Mutating a nanobody against a cytochrome c biogenesis protein

A tryptophan on a strand was the most distinctive residue of the site considered here, which also took in helical surface and a loop. The target was a cytochrome c biogenesis protein from Burkholderiales, and the binder was a nanobody of 116 residues. All structures and outcomes below were computed, and none was tested in the lab.

Target sequence: MPWLVVTTVGTAGDADRLARLAVEQRLTACAQIERIRSVYRWQGAVHEDAEFRVLFKTAADRVDALMEALRSTHPYALPALHALAVDKAEQAYAVWVHESTRDGGA

Starting nanobody: QVQLVESGGGLVRTGGSLRLSCAASGSISSIRIFKWYRQAPGLQREWIATINKDGLTYYASSVEGRFTGSRENEETVYLYLNNLEPEDTAVYYCEVQLEEGVEEYWGQGTQVTVSS

Predicted complex (target, then binder):
């Protein structure tokens, strides 16, 4: 079954960079980018920012490697970075996610 | 607190090589990652490489195959710059993030200039 990995960045450029890195390294089948508005408390104040959320669609056995790569290349010191298991998926989609995240060997 | 010193920059011709170093001091028990950035005049700072605590490396596509990062020890990393081109001219910065806390520590940078 597929997994969703989610993170947030402050610029479209960083969103594009993380998405391309993950797809090119076969750590994810797909990365989807969306503009969001965030409201949060930080350093004693409430902030509101336009940000970008990136959703990665990957295989269960790639989640740890994907999260490590994202953590290691993330622009934030404390990134919003988490994973969600998919309970049900269309079968052909799940196969495509799995096949898209192989190195082609073994 | 962590202090970072970058060194190894200089003037080099196209096709040349340099080794940059980033040395951390202030004795923090664990550094989670070292990152390398660069900033050319008039451009935004660009992430170019990461070396994590296990020695795994990640590179921006603009430098992959030409730049190599390595970890000397828990407080020092190198960045080997090979096959340098004029567009690699920039101030190169090291950033450190600790296992604990949310603070980013930055050095003052080292200038790399690549002449035709």
């Amino acid at each position: 079954m597929p997994w969703l990995v989610v993170t947030t960045v402050g610029t479209a450029g960083d969103a594009d960079r993380l998405a391309r890195l993950a797809v090119e390294q076969r750590l994810t089948a797909c990365a989807q980018i969306e503009r969001i508005r965030s409201v949060y408390r930080w350093q004693g104040a409430v902030h509101e920012d336009a940000e970008f959320r990136v959703l990665f669609k990957t295989a269960a056995d790639r989640v740890d490697a994907l999260m490590e790569a994202l953590r290691s290349t993330h622009p934030y010191a404390l990134p919003a970075l988490h994973a969600l298991a998919v309970d049900k998926a269309e079968q052909a989609y799940a196969v495509w996610v799995h096949e898209s995240t192989r190195d082609g060997g073994a | 607190q962590v202090q970072l010193v970058e060194s190894g920059g200089g003037l080099v011709r196209t096709g040349g090589s340099l080794r940059l170093s980033c040395a951390a001091s202030g004795s923090i028990s664990s550094i989670r990652i070292f990152k390398w950035y660069r900033q050319a005049p008039g451009l935004q700072r660009e992430w170019i490489a990461t070396i994590n605590k296990d020695g795994l490396t990640y590179y921006a596509s603009s430098v992959e195959g030409r730049f190599t990062g390595s970890r000397e020890n828990e407080e020092t990393v190198y960045l080997y710059l090979n096959n340098l081109e004029p567009e690699d001219t920039a101030v190169y910065y090291c950033e450190v993030q600790l296992e604990e806390g949310v603070e980013e520590y930055w050095g003052q940078g080292t200038q790399v200039t690549v002449s035709s």

Residues are numbered sequentially along each chain, not by an antibody scheme. The starting nanobody had no reliable predicted placement on the target, and it served as the first running best.

Step 1 combined Y58F in CDR2 with E104Y in CDR3, and it ranked worse than the start. The pair removed a hydroxyl from one loop and swapped an acid for an aromatic ring in the other. Neither design could be placed with confidence, so there were no contacts to explain the drop.

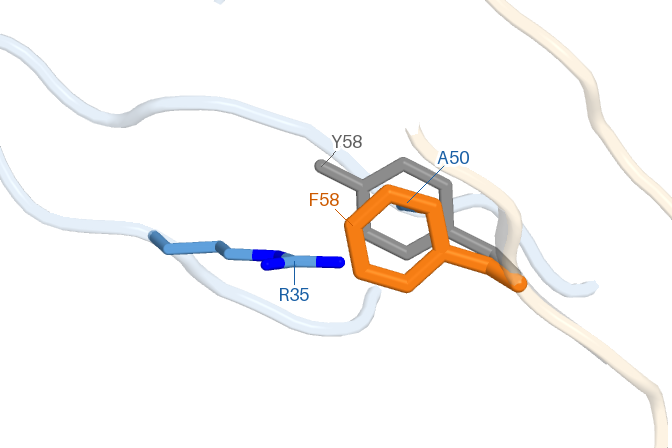
Y58F near target R35 and A50, with the old side chain in gray, the new one in orange and target residues in blue. Here and below, any dashes link polar atoms that lie close in one sampled model; the text counts only contacts that most of the models share.

Step 2 tried R32Y in CDR1, which also ranked worse. Trading a flexible, positive side chain for a neutral ring left the binding geometry unresolved, and the start remained the running best.

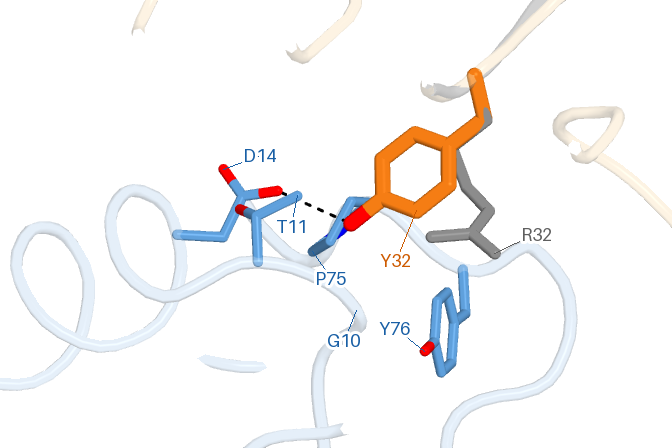
R32Y with target T11, D14, P75 and Y76.

In step 3, Y58W ranked worse than the start. The larger ring in CDR2 produced no dependable pose, so the result had no structural explanation.

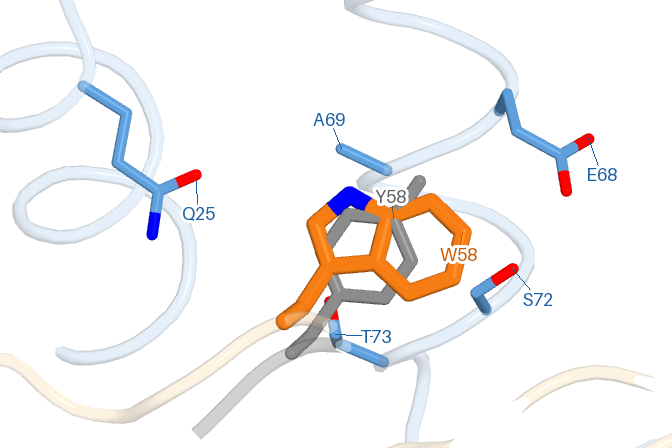
Y58W with target E68, A69, S72 and T73.

Step 4 made K35Y/Q97H, and the design ranked better, becoming the running best. The nanobody now had a defined position. In CDR1, Y35 lay against target R17 and hydrogen bonded to it and to the backbone of target T73. In CDR3, H97 rested on target P75 and hydrogen bonded to its backbone. Both mutations replaced a flexible chain with a ring able to pack and hydrogen bond, and removing lysine may have avoided repulsion from the target's arginine. Since they came together, neither could take the credit alone.

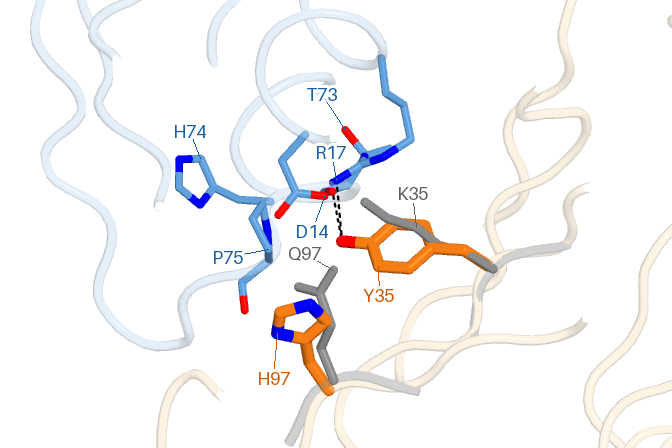
K35Y/Q97H with target R17, T73, H74 and P75.

Step 5 added R32Y/Y35F, which ranked better and was carried forward. Binder R32 had hydrogen bonded to the backbone of target H74 and P75 while lying along P75, Y76 and A77. Y32 gave up those bonds and kept the packing with Y76 and A77. Binder F35, lacking a hydroxyl, also lost its hydrogen bonds, and it sat against target R17 and P75. Elsewhere, binder T50 gained a hydrogen bond to target T73, while the backbone of binder S61 lost its bond to target E24. Ring packing may have been worth more here than the lost bonds. R32Y had hurt the starting design, so either its effect depended on context or Y35F outweighed it.

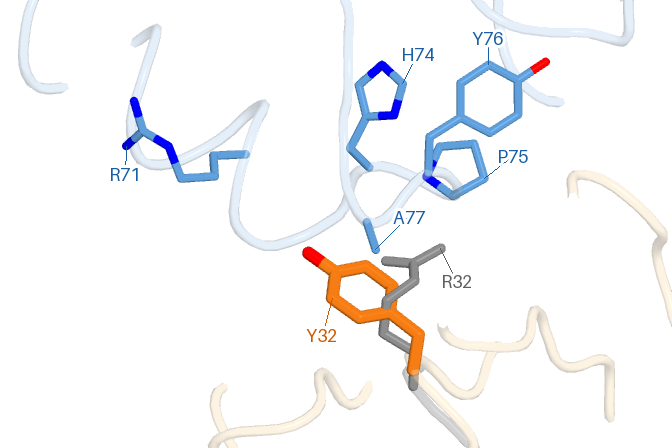
R32Y with target H74, P75, Y76 and A77.

With Y32R/E99L, step 6 ranked worse than the running best. The restored arginine recovered its bonds to the backbone of target H74 and P75 and still touched A77, but it did not pack against Y76. In CDR3, L99 only grazed target A77, as the glutamate had. Binder F35 also lost target P75, and binder V102 lost target Y76. Thinner packing on the target loop was a plausible cause, though the two mutations were not separated.

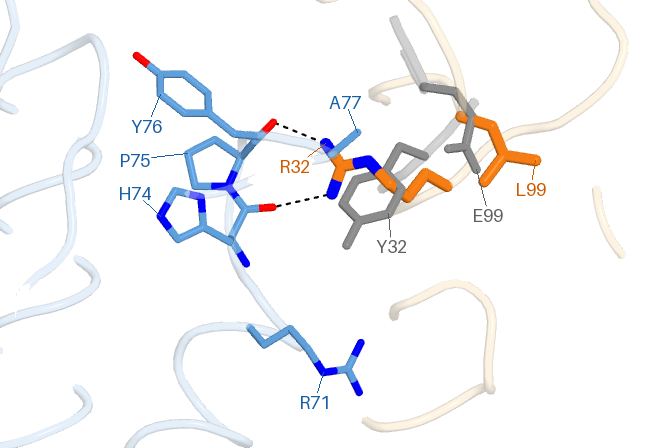
Y32R/E99L with target R71 and the loop from H74 to A77.

Step 7 was the single mutation Y32I, and it ranked far worse. Where tyrosine had covered target Y76 and A77, isoleucine left the nanobody without a trustworthy pose. Hydrophobicity alone was apparently not enough, perhaps because a short, branched side chain could not match the reach and flat face of a ring.

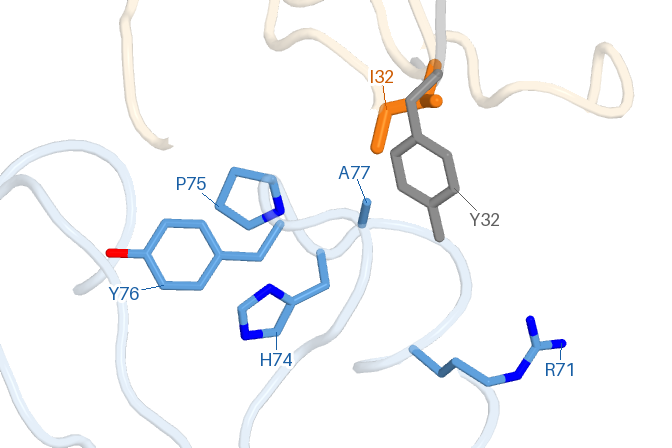
Y32I with target P75, Y76 and A77.

Step 8 changed the next CDR1 residue with I33S, which ranked far better and became the running best. Isoleucine had pressed against target T73 and P75, whereas serine hydrogen bonded to the backbone of target S72, and the pose shifted. Binder Y32 left target Y76 and A77 to lie against R71 and S72 and hydrogen bond to E68. Binder F35 lost contact with target R17. Backbone carbonyls near the end of a helix often have room for a hydrogen bond donor, and a small hydroxyl side chain suits that job. Removing bulk probably also let CDR1 settle against the helix.

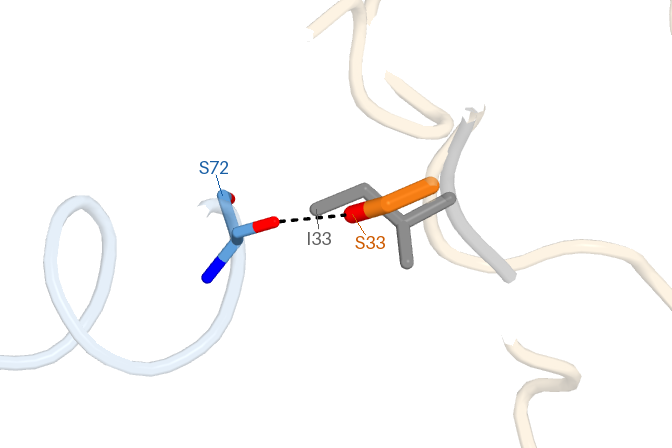
I33S with target S72.

Step 9, Y32S/E104M, ranked far worse. S32 made no lasting contact, forfeiting the tyrosine's bond to target E68 and its packing with R71 and S72. In CDR3, M104 sat on target A77, where glutamate had only skimmed the loop. Binder F35 and T50 picked up contacts with target S72, but binder S33 lost its bond there, T50 came off target T73, and H97 came off target Y76. Losing the tyrosine seemed the likelier cause, although the methionine could not be cleared.

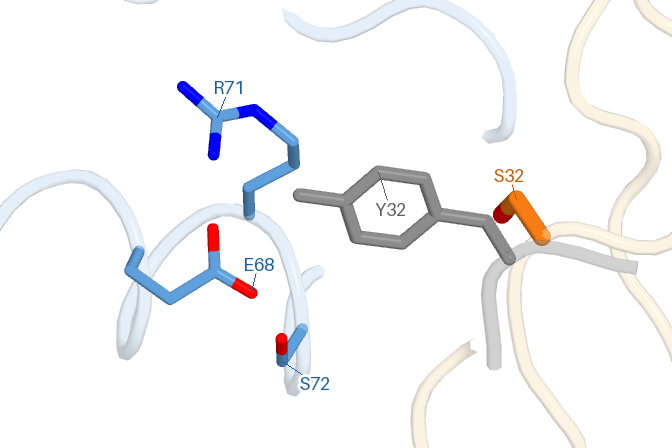
Y32S with target E68, R71 and S72.

Step 10 paired two CDR2 mutations, T50S/Y58F, and ranked about level with the running best, which was kept. T50 had packed against target S72 and T73, while S50 hydrogen bonded to the S72 backbone. F58 covered target A69, S72 and T73 just as tyrosine had, suggesting that the ring did most of the work there. Binder Y32 lost its bond to target E68. New contacts may have offset that: binder F35 met target S72, binder L56 met target E68, and the backbone of binder E99 bonded to target R71.

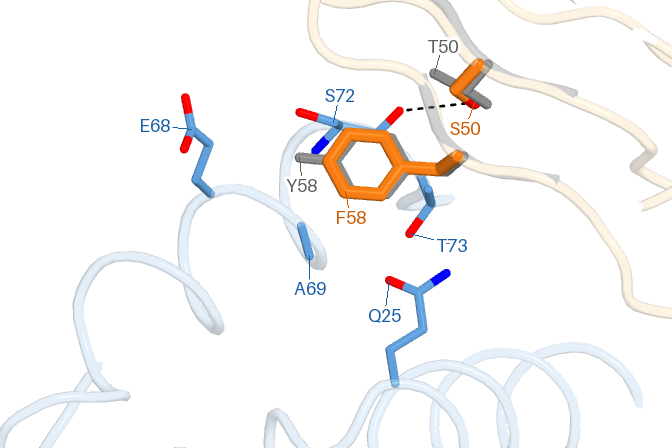
T50S/Y58F with target E68, A69, S72 and T73.

In step 11, F35K/Y58F ranked far worse. F35 had been resting on target T73 and H74, and Y58 on the adjoining helix, but the variant could no longer be positioned reliably. Y58F had been tolerated in step 10, which cast suspicion on putting a charge in place of the ring at position 35, or on the combination.

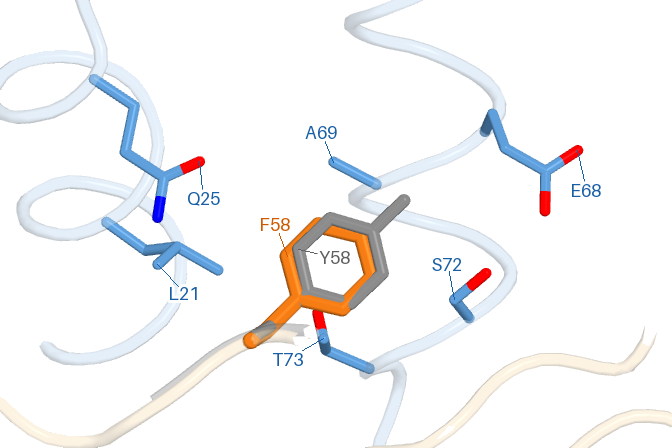
Y58F with target L21, A69, S72 and T73.

Step 12 introduced Y32E/G101Y, and the design ranked far worse. No credible pose remained. Glutamate removed the ring from target R71 and S72 and would have brought a negative charge toward target E68. In CDR3, G101 had only brushed target A77, but replacing glycine with a bulky residue can restrict a loop's shape. Either mutation could have been responsible.

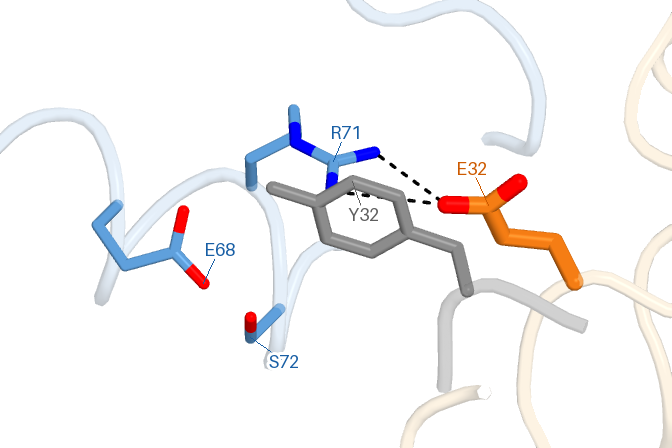
Y32E with target E68, R71 and S72.

For step 13 the mutations were F35K/T50S, and the ranking hardly moved, so they were not adopted. K35 kept the contact with target T73 but not H74, and S50 again traded packing for a bond to the backbone of target S72. Binder L56 reached target E68, and the backbone of binder E99 bonded to target R71. Meanwhile, binder Y32 and S33 lost their hydrogen bonds, and H97 slipped off target P75. The contacts did not clearly explain why these losses cost so little.

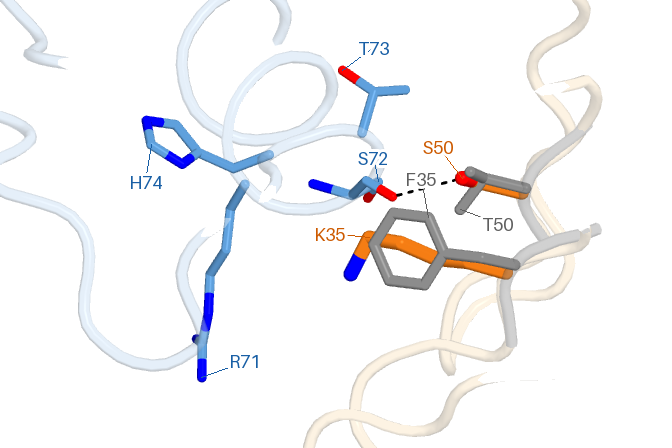
F35K/T50S with target R71, S72, T73 and H74.

Step 14, S33T/E99H, ranked far worse. S33 had bonded to the backbone of target S72 and E99 had scarcely reached target R71, whereas the variant had no settled placement. Threonine keeps the hydroxyl but branches near the backbone, as isoleucine does, so it may have crowded the helix. That reading agreed with step 8, although the histidine could also have contributed.

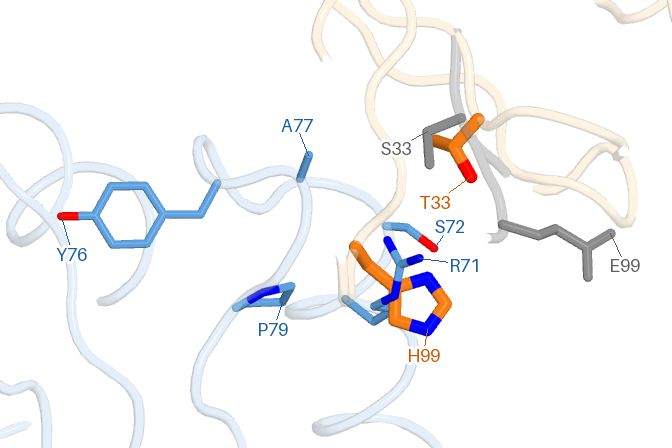
S33T/E99H with target R71, S72, Y76 and A77.

Step 15 tested F35K by itself, and it ranked worse. Lysine stayed against target T73 and replaced the ring's packing on H74 with a bond to its backbone. Binder Y32 switched its hydrogen bond from target E68 to S72, and binder S33 lost its bond. Binder T50 left target T73 and bonded to the S72 backbone, while binder L56 met target E68. The new contacts apparently did not repay the losses. Across steps 11, 13 and 15, lysine never improved on phenylalanine, and its cost depended on what accompanied it.

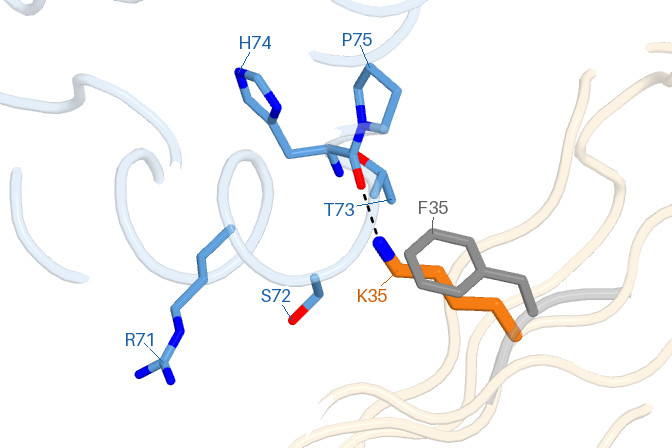
F35K with target S72, T73, H74 and P75.

Step 16 made T50S alone, which ranked about the same and left the running best in place. Serine exchanged packing on target S72 and T73 for a bond to the S72 backbone. Binder S33 and F35 gained packing on target S72, and binder L56 on target E68, while binder Y32 lost its bond to E68. It looked like an even trade, and its similarity to step 10 suggested that Y58F had been roughly neutral there.

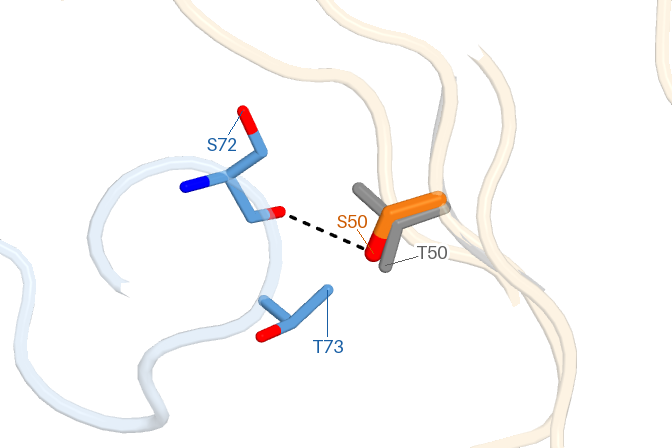
T50S with target S72 and T73.

The overall best was the design from step 8, carrying R32Y/I33S/K35F/Q97H relative to the start. It ranked far better than the starting nanobody, and its interface was predicted with confidence.

Final nanobody: QVQLVESGGGLVRTGGSLRLSCAASGSISSIYSFFWYRQAPGLQREWIATINKDGLTYYASSVEGRFTGSRENEETVYLYLNNLEPEDTAVYYCEVHLEEGVEEYWGQGTQVTVSS

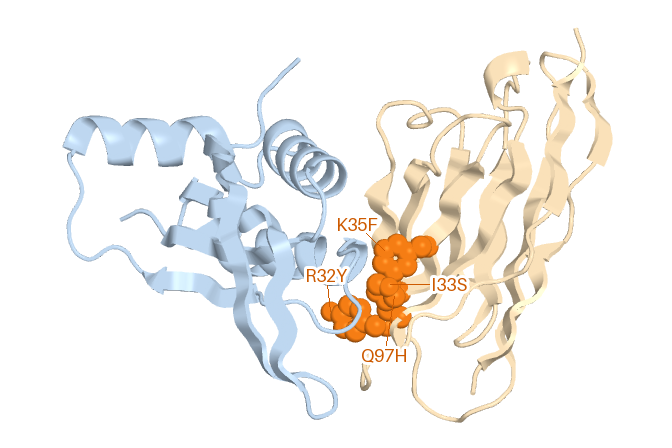
The final complex, with the target in pale blue, the binder in pale orange and side chains that differ from the start as orange spheres.

The predictions favored a binder that covered the target helix from E68 to T73 and the loop after it. In CDR1, that meant a tyrosine at 32 to lie on target R71 and S72 and bond to E68, a small serine at 33 to reach the S72 backbone, and a phenylalanine at 35 against target T73 and H74. In CDR3, H97 covered target P75, Y76 and A77, though its contribution was never isolated. In CDR2, a ring at 58 lay on the helix, and either threonine or serine served at 50.

Several binder residues that were never varied completed the modelled interface. Framework W47 packed against target R17, L21 and T73, N52 hydrogen bonded to target E68 and S72, and V102 met target W42 and L78. Binder D54 sat near the like charge of target E68, a possible liability that went untested.

Once the pose was established, the predictions argued against isoleucine at binder position 32 and, in most settings, lysine at 35. They also disfavored arginine, serine or glutamate at 32, though only in paired mutations. At 33 they disfavored isoleucine and, less certainly, threonine. Overall, they favored aromatic rings spread over the target's helix and loop, with a small polar residue where CDR1 met the end of the helix.